# An antibody against a colicin D immunity domain

The target is a colicin D immunity protein domain-containing protein from Sphingobacterium, and the sequence here may be just one domain of it. The site is a largely helical patch with an adjoining loop, and the binder is an antibody Fv.

Target sequence: MVDLKKVQEDYLLLLQLVQSEMAMNTSVESLFNYLKSKEGHFTHFDQNFNSKDLLEFIRTVNRYADEFLFSDQNNAQIRKLMNSIYENLG

Starting Fv: VH: EVQLVESGGGLVKPGGSLKLSCAASGFIFGDYIMSWVRQSPEKRLEWVATIDPEDGSTYYPDSVKGRFTISRDNAKNTLYLQMSSLRSDDTAIYYCTRLFFFSKAMAYWGQGTILTVSS VL: DIVVTQSPKFMSTSAGDRVSITCKARQDISNSLNWYQQKPGQSPKLLIYRASTRQTGVPDRFTGSGSGTDFTLTISSVQSEDVADYFCQQSYSYPFTFGAGTKLELK

Here is the predicted structure of the unmutated complex.
């Protein structure tokens, strides 16, 4: 069973940390905009989030995480949150 | 950790054929752009093939188009380069690379496999 | 094809020196210019992508700059482990093309 409360908490914190990184790295803005566009699926438990949407989400997050350099302060936590969301949704 | 290991290189006569392999690990293989890049004996680097994960599209420079075919087997986590009508100027070290998706920079490289085309 | 022209071809320098390698594209490639290091006997390794972004693990002494057609890789204080060949490469459009390389040696 997916722990939806955990997914919500992790998603909201991820948004917050990525937002704080935007001032230092303009490439992060596109990641933030993507995550913001999917916020409703993770915070309101919209049942339109199907297997194709999940696969696209996982691919997109992995591709951003692959080539982004986050600040030393936040990098480990951002990557941990991405992995946690992936593991709970998959 | 991302690992790419090429194999299948060797000595081939002009006009011959050879298939290179690249065993991949440490990432979701089918989700990334993969390329082959070769390095001549003069140390010149040349991109020779790319396969895109989104639609399976393949791309080649004119120097190898029609002679080389890039392909992949996601079940085996293996990238291939089928080469035919080989010429002496195909002699090179062949590298398997995994690209960053957005920048298309060649972020990860294998150790290379050597192809020699000689009579 | 988008030709990229790299200079100098050879560079001999002393440890601690500041060196710069230039790469000129024949047309505007925005920031789609990448830099690779190849140490003797090794595969190429990505140093800089999107003109100025350092890959993970690359020391701060490596700096990429430029946009459009003129790009520069700068090593602010050369170390002995920086002895290598350096290549620029455009990833703006197919066919992807590489510069001819710069060989860096220490005196």
């Amino acid at each position: 069973m997916v722990d939806l409360k955990k997914v919500q908490e992790d998603y909201l914190l991820l948004l917050q940390l990525v937002q704080s990184e935007m001032a230092m790295n303009t490439s992060v803005e596109s990641l933030f905009n993507y995550l913001k566009s999917k916020e409703g699926h993770f915070t309101h438990f919209d049942q339109n989030f199907n297997s194709k949407d999940l696969l696209e989400f996982i691919r997109t997050v992995n591709r951003y995480a692959d080539e982004f350099l986050f600040s030393d302060q936040n990098n480990a936590q951002i990557r941990k949150l991405m992995n946690s969301i992936y593991e709970n949704l998959g | 950790e991302v690992q790419l290991v090429e194999s299948g290189g060797g000595l081939v006569k002009p006009g011959g054929s050879l298939k290179l392999s690249c065993a991949a690990s440490g990432f979701i293989f089918g989700d990334y752009i993969m390329s082959w890049v070769r390095q001549s004996p003069e140390k010149r680097l040349e991109w020779v093939a790319t396969i895109d994960p989104e639609d399976g599209s393949t791309y080649y420079p004119d120097s190898v188009k029609g002679r080389f075919t890039i392909s992949r087997d996601n079940a085996k986590n293996t990238l291939y380069l089928q080469m035919s009508s080989l010429r002496s100027d195909d002699t090179a070290i062949y590298y398997c690379t995994r690209l960053f998706f957005f920048s298309k920079a060649m972020a990860y490289w294998g150790q290379g496999t050597i192809l020699t085309v000689s009579s | 094809d988008i030709v990229v022209t790299q200079s100098p071809k050879f560079m001999s320098t002393s440890a601690g020196d500041r060196v710069s390698i230039t790469c000129k594209a024949r047309q505007d490639i925005s920031n789609s210019l990448n830099w690779y290091q190849q140490k003797p006997g090794q595969s190429p390794k990505l140093l800089i992508y999107r003109a100025s972004t350092r890959q993970t693990g690359v020391p701060d002494r490596f700096t990429g700059s430029g946009s459009g057609t003129d790009f520069t890789l700068t090593i602010s204080s050369v170390q002995s482990e920086d002895v290598a060949d350096y290549f620029c490469q455009q990833s703006y459009s197919y066919p992807f093309t590489f510069g001819a390389g710069t060989k860096l040696e220490l005196k």

Along the target's helical face, R59 and R63 supply positive charge, while D66 and E67 supply negative charge. The loop runs from L69 to D72, with N75 and Y86 in helix beyond it.

Antibody residues carry H: or L: for the heavy or light chain, and target residues have no prefix. Numbering is sequential along each chain. All structures, and all verdicts on whether binding rises, falls or holds, are computed rather than measured.

## The aromatic residues around R63

The first mutant combines H:Y32R, H:F101L and L:R54H. H:Y32 rests on D66, H:F101 lies against R63 and hydrogen-bonds to E67 through its backbone, and L:R54 grazes L69. The result is expected to be a much weaker binder than the start. No reliable bound structure emerges, so the contacts cannot say which mutation is responsible.

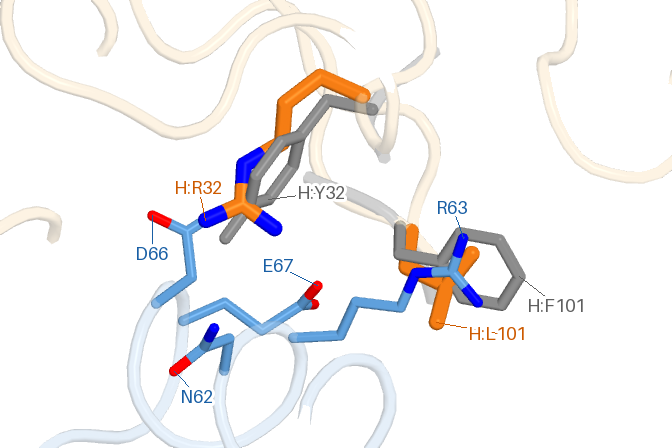
H:Y32R and H:F101L near N62, R63, D66 and E67, overlaid on the earlier pose, with old side chains gray, new ones orange and target residues blue. The close-ups each come from a single predicted structure, whose polar contacts are dashed; the text goes by what most predictions agree on, which may be fewer bonds.

Next come H:F101Y, H:F102Y and L:T56Y. Both phenylalanines contact R63 and make backbone hydrogen bonds to E67, and H:F102 also leans on Y64 and E67. L:T56 only brushes L69. This mutant is expected to be a stronger binder and becomes the running best.

The heavy-chain tyrosines keep those contacts, while L:Y56 covers L69 and N75 and hydrogen-bonds to D72. Elsewhere, H:I28 meets Y86 and H:Y32 shifts from D66 to R63. The wider grip on the loop may help, though the three mutations share the credit.

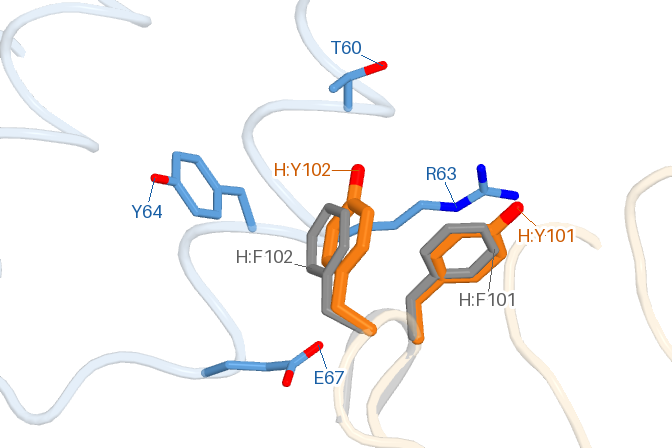
H:F101Y and H:F102Y beside T60, R63, Y64 and E67, with the old binder overlaid on the new pose.

## The light chain beside E67

L:Y49H changes a framework residue that sits against E67 and hydrogen-bonds to its backbone. It is expected to give a stronger binder, and it joins the running best. Histidine keeps both contacts, and neighboring L:R50 actually loses a hydrogen bond to the E67 backbone. A smaller polar ring may fit better beside the glutamate, but the contacts do not explain the gain.

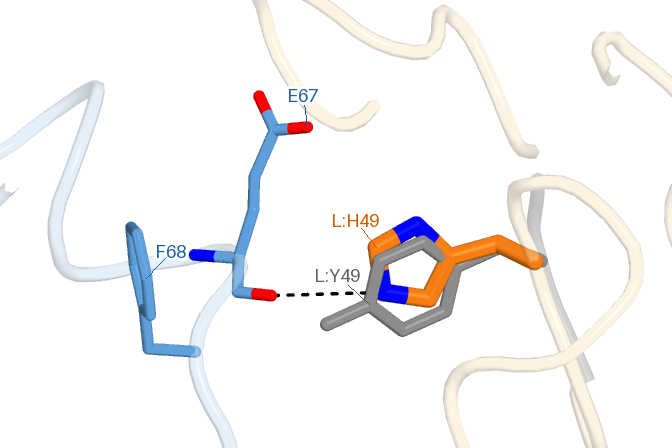
L:Y49H next to E67 and F68.

## Around R59 and R63

H:D31Y replaces an aspartate that lies against R59, forms a salt bridge with it and hydrogen-bonds to Y86. Its backbone also bonds to R63. The expectation is a much weaker binder. Tyrosine retains the R59 packing and the backbone bond, but loses the salt bridge and the Y86 bond, and L:Y56 lets go of N75 and its bond to D72. Packing alone apparently cannot replace a carboxylate here.

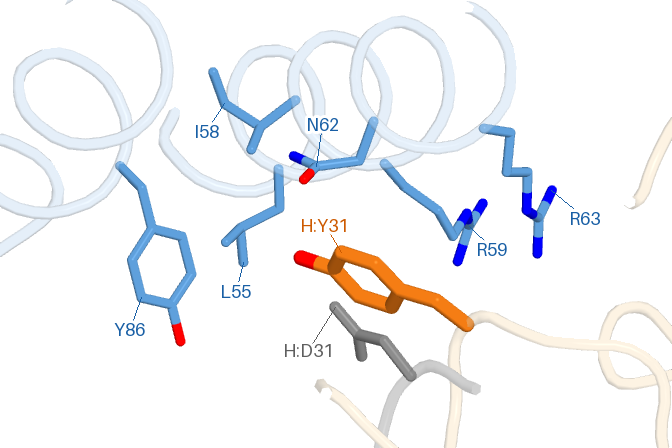
H:D31Y among L55, I58, R59, N62, R63 and Y86.

Another mutant joins H:E54M, H:Y108W and L:Y56S. H:E54 forms salt bridges with R59 and R63, H:Y108 is at the fringe of D66, and L:Y56 spans L69, D72 and N75. This one is expected to be a far weaker binder. Tryptophan does settle onto D66, but methionine merely skims R63 and serine hardly reaches L69. Giving up both the charge pairing and the loop contacts probably outweighs the added packing.

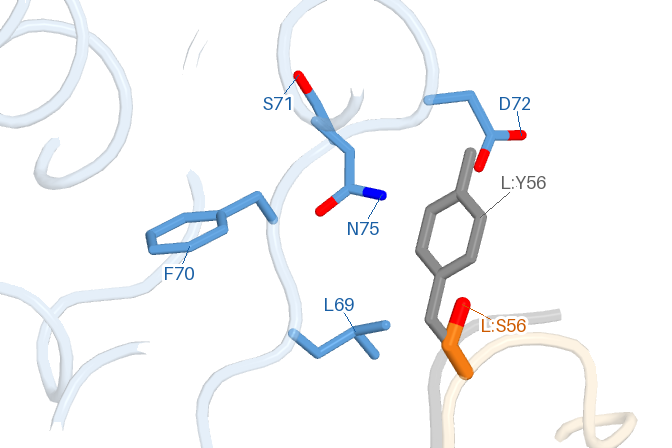
L:Y56S facing the L69 to D72 loop and N75.

## On either side of E67

L:T53S removes a methyl group from a residue that just grazes E67. It is expected to be a comparable binder, so the running best stands. Serine has no lasting contact with the target, while H:Y101 picks up a hydrogen bond to R63. The threonine seems to contribute little.

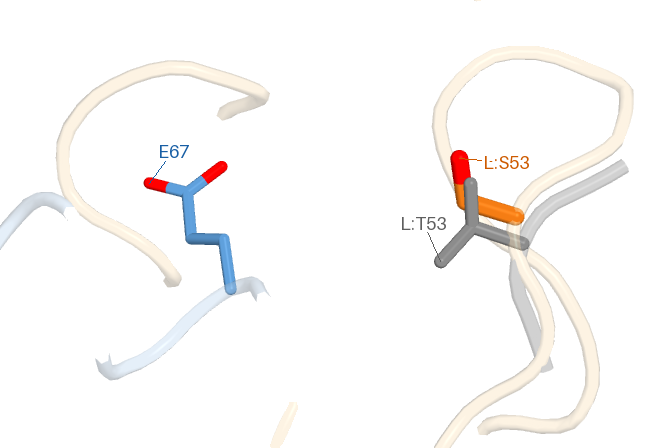
L:T53S near E67.

H:Y102L comes with the reversion L:H49Y and with L:Q55R. H:Y102 lies across R63, Y64 and E67, L:H49 contacts E67, and L:Q55 brushes L69. Together they are expected to make a much weaker binder. Leucine keeps Y64 and E67 and adds F68, but leaves R63. L:Y49 retains the E67 contacts, and L:R55 finds no steady partner. Losing the ring against R63 and undoing the helpful histidine could both contribute.

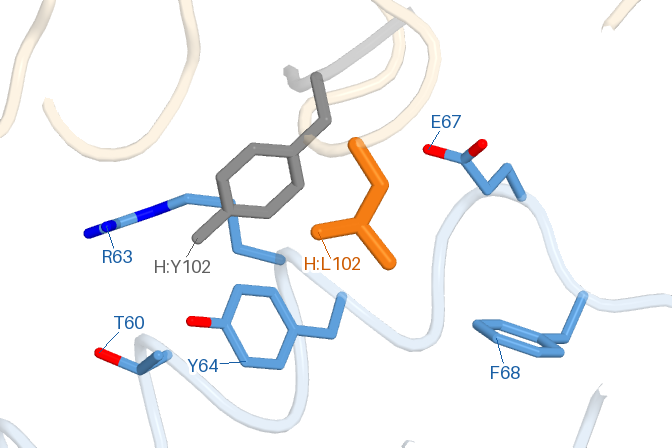
H:Y102L among T60, R63, Y64, E67 and F68.

The next combination is H:Y32R, H:Y101R and L:R54S. Both tyrosines rest on R63, and L:R54 rests on L69. A much weaker binder is expected, and no convincing complex forms in the prediction. Two new positive charges beside R63 could repel it, although there is no dependable structure to confirm that.

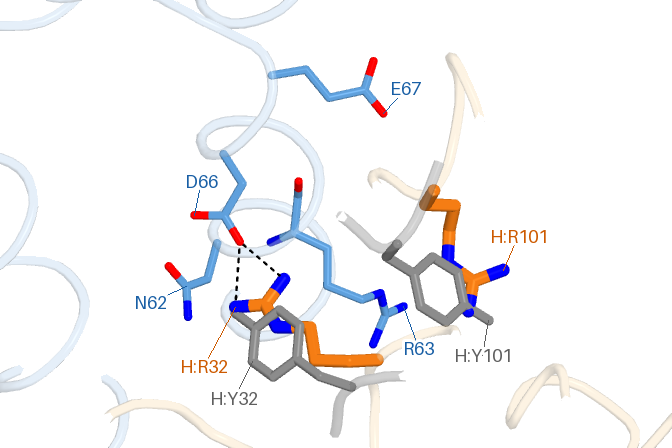
H:Y32R and H:Y101R near N62, R63, D66 and E67.

H:Y102I changes only the tyrosine that spans R63, Y64 and E67. It, too, is expected to be a far weaker binder. Isoleucine holds Y64, E67 and the backbone bond but, like leucine, misses R63. L:Y56 also loses N75 and its bond to D72. Hydrophobicity alone seems insufficient here, where a flat ring can lie along the arginine.

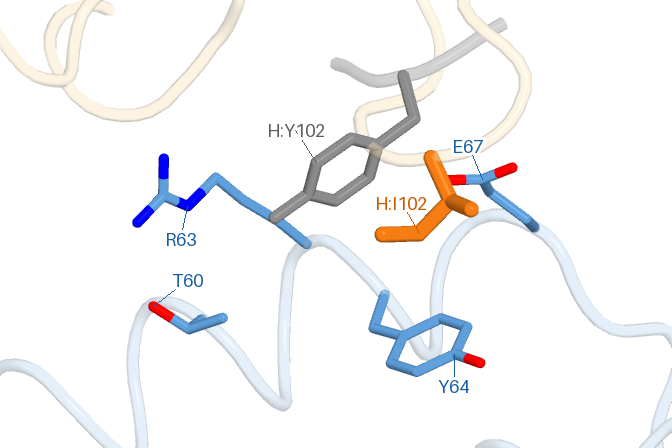
H:Y102I beside T60, R63, Y64 and E67.

## The L69 to D72 loop

L:Y56I swaps out the ring that touches L69, D72 and N75. The mutant is expected to be a weaker binder. Isoleucine reaches only L69, and a regained bond from L:R50 to the E67 backbone does not make up the difference. This single mutation suggests that tyrosine's reach and its hydrogen bond to D72 are useful.

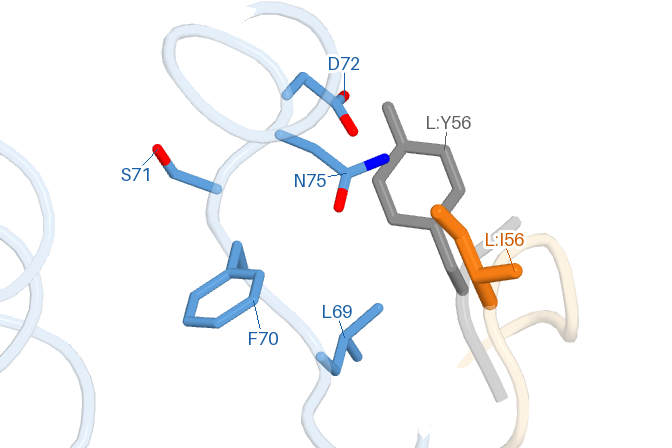
L:Y56I against the L69 to D72 loop, with N75 alongside.

H:I28S, L:H49Y, L:Y56T and L:Y92L arrive together. H:I28 sits on Y86, L:H49 on E67 and L:Y56 on the loop, while L:Y92 has no regular target contact. The expected result is a much weaker binder, with no trustworthy bound arrangement. Two of these mutations reverse changes from earlier improved mutants, a plausible cost, but their separate effects are unknown.

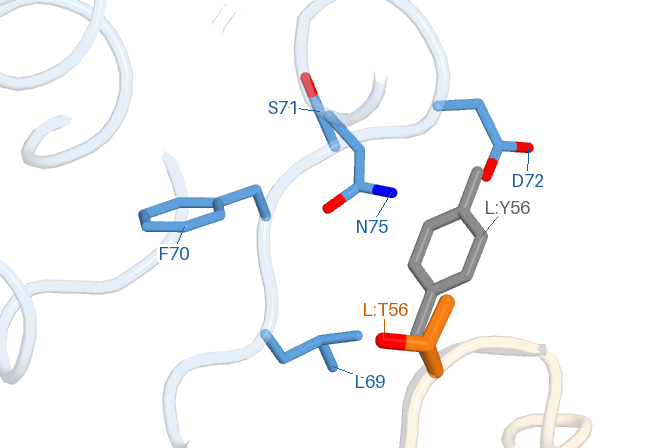
L:Y56T near the L69 to D72 loop and N75, overlaid on the earlier pose.

H:Y102P, L:R54Q and L:Y56R alter the ring on R63, Y64 and E67, along with two residues that touch L69. This mutant is expected to be a far weaker binder, and its placement on the target is uncertain. Proline has neither an aromatic ring nor a backbone NH, and it could distort CDR-H3. Either light-chain mutation might also hurt.

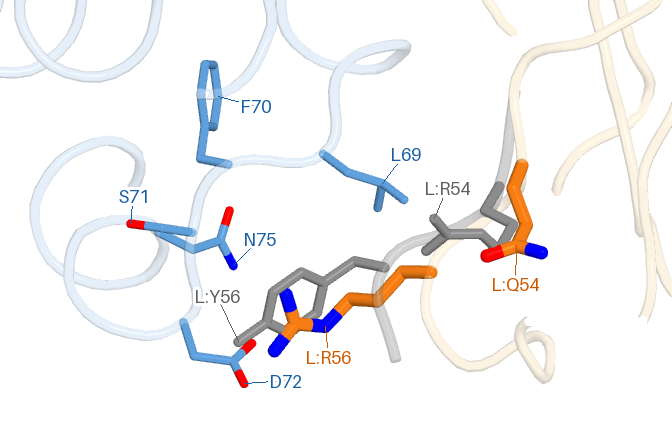
L:Y56R and L:R54Q near the L69 to D72 loop and N75.

## The helical face from R59 to E67

The following mutant carries H:Y32W, H:P53D, H:F100H and H:S103N. H:Y32 rests on R63, which H:P53 scarcely reaches. H:F100 lies on D66 and E67, and H:S103 hydrogen-bonds to E67. The combination is expected to be a stronger binder, and all four mutations enter the running best.

H:W32 spreads across N62, R63 and D66, and H:D53 takes over the R63 salt bridge from H:E54. H:H100 keeps its packing and adds hydrogen bonds to the side chain and backbone of D66. H:N103 preserves the E67 bonds and also nestles against that residue. Rings and polar groups plausibly suit this charged surface, but no one mutation can be singled out.

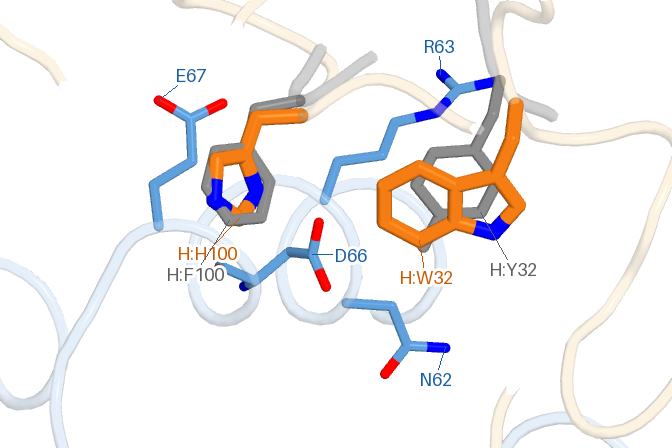
H:Y32W and H:F100H around N62, R63, D66 and E67.

H:Y102R puts a positive charge in place of the ring on R63, Y64 and E67. It is expected to yield a weaker binder. Arginine keeps Y64 and the backbone bond to E67, but no longer lies against R63 or E67. H:E54 regains its salt bridge with R63, while L:R50 loses its own with E67. As with leucine and isoleucine, the missing R63 contact is a likely cost.

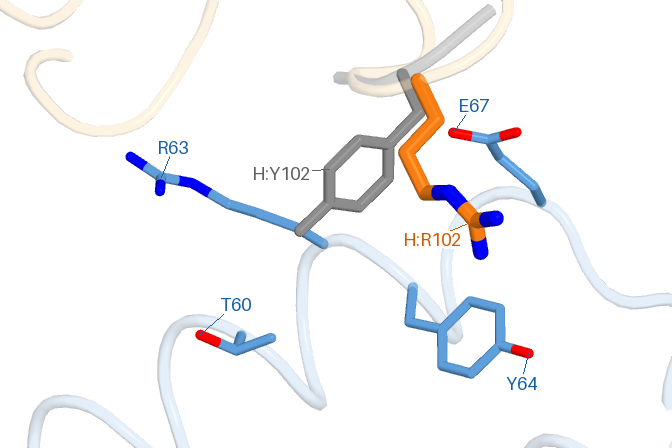
H:Y102R beside T60, R63, Y64 and E67.

H:R98D, H:Y101F and L:Y56W change, respectively, the salt-bridge partner of D66, a ring on R63 and the tyrosine on the loop. A much weaker binder is the expectation, and the model settles on no credible complex. Placing an aspartate opposite D66 is the likeliest problem on chemical grounds, though it is not tested alone.

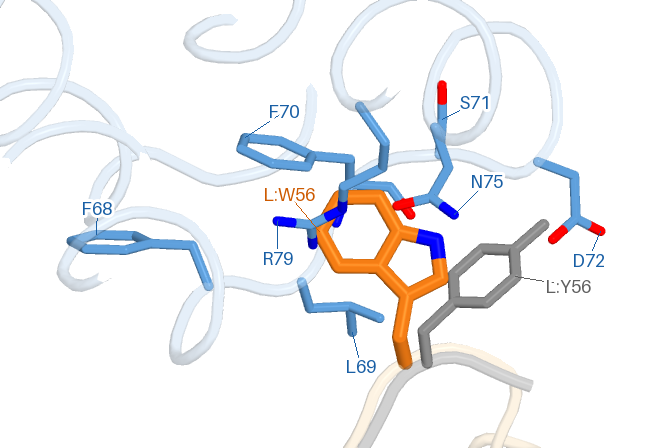
L:Y56W near F68, the L69 to D72 loop, N75 and R79, overlaid on the earlier pose.

H:D31G removes the side chain that pairs with R59 and bonds to Y86. This mutant is expected to be a much weaker binder. Glycine keeps only the backbone bond to R63. L:R54 leaves L69 and L:Y56 leaves D72, and new polar contacts to R63, D66 and N75 do not compensate. Since both a large and a tiny replacement fare badly, the aspartate's carboxylate is probably what matters.

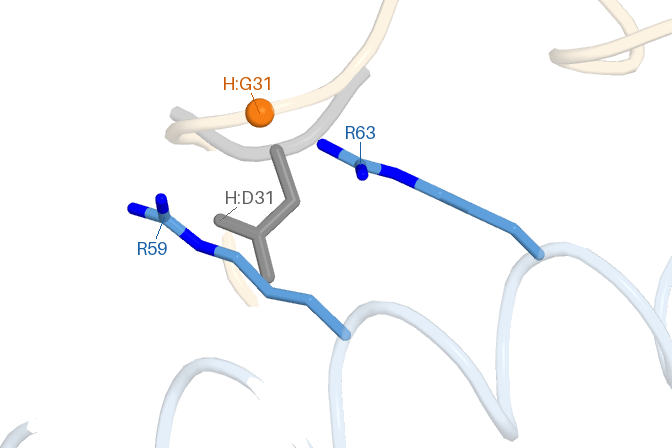
H:D31G near R59 and R63, with the old binder overlaid on the new pose.

## What this target wants

The best design overall carries H:Y32W, H:P53D, H:F100H, H:F101Y, H:F102Y, H:S103N, L:Y49H and L:T56Y. It is expected to be a much stronger binder than the start, and its interface is predicted with confidence.

Its sequence: VH: EVQLVESGGGLVKPGGSLKLSCAASGFIFGDWIMSWVRQSPEKRLEWVATIDDEDGSTYYPDSVKGRFTISRDNAKNTLYLQMSSLRSDDTAIYYCTRLHYYNKAMAYWGQGTILTVSS VL: DIVVTQSPKFMSTSAGDRVSITCKARQDISNSLNWYQQKPGQSPKLLIHRASTRQYGVPDRFTGSGSGTDFTLTISSVQSEDVADYFCQQSYSYPFTFGAGTKLELK

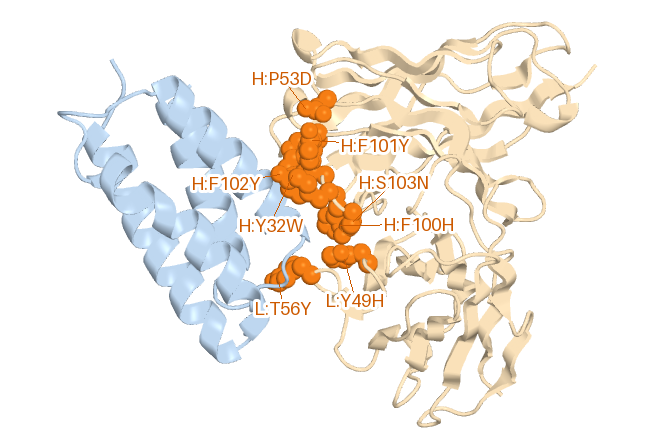
The whole complex, with the target pale blue, the binder pale orange and side chains that differ from the start as orange spheres.

The predictions favor matching the helix's charges, with H:D31 against R59, H:D53 against R63, H:R98 against D66 and L:R50 against E67. They also favor aromatic rings around R63, from H:W32, H:Y101 and H:Y102, and polar side chains at the acidic pair, from H:H100, H:N103 and L:H49. On the loop, they prefer a tyrosine at L:56 that reaches from L69 to D72 and N75.

Single mutations give the firmest support to H:D31, H:Y102, L:H49 and L:Y56, while the other choices rest on combinations or modelled contacts. The predictions argue against removing the acid at H:31 and against non-aromatic replacements at H:102 or L:56. More tentatively, they discourage placing like charges opposite R63 or D66.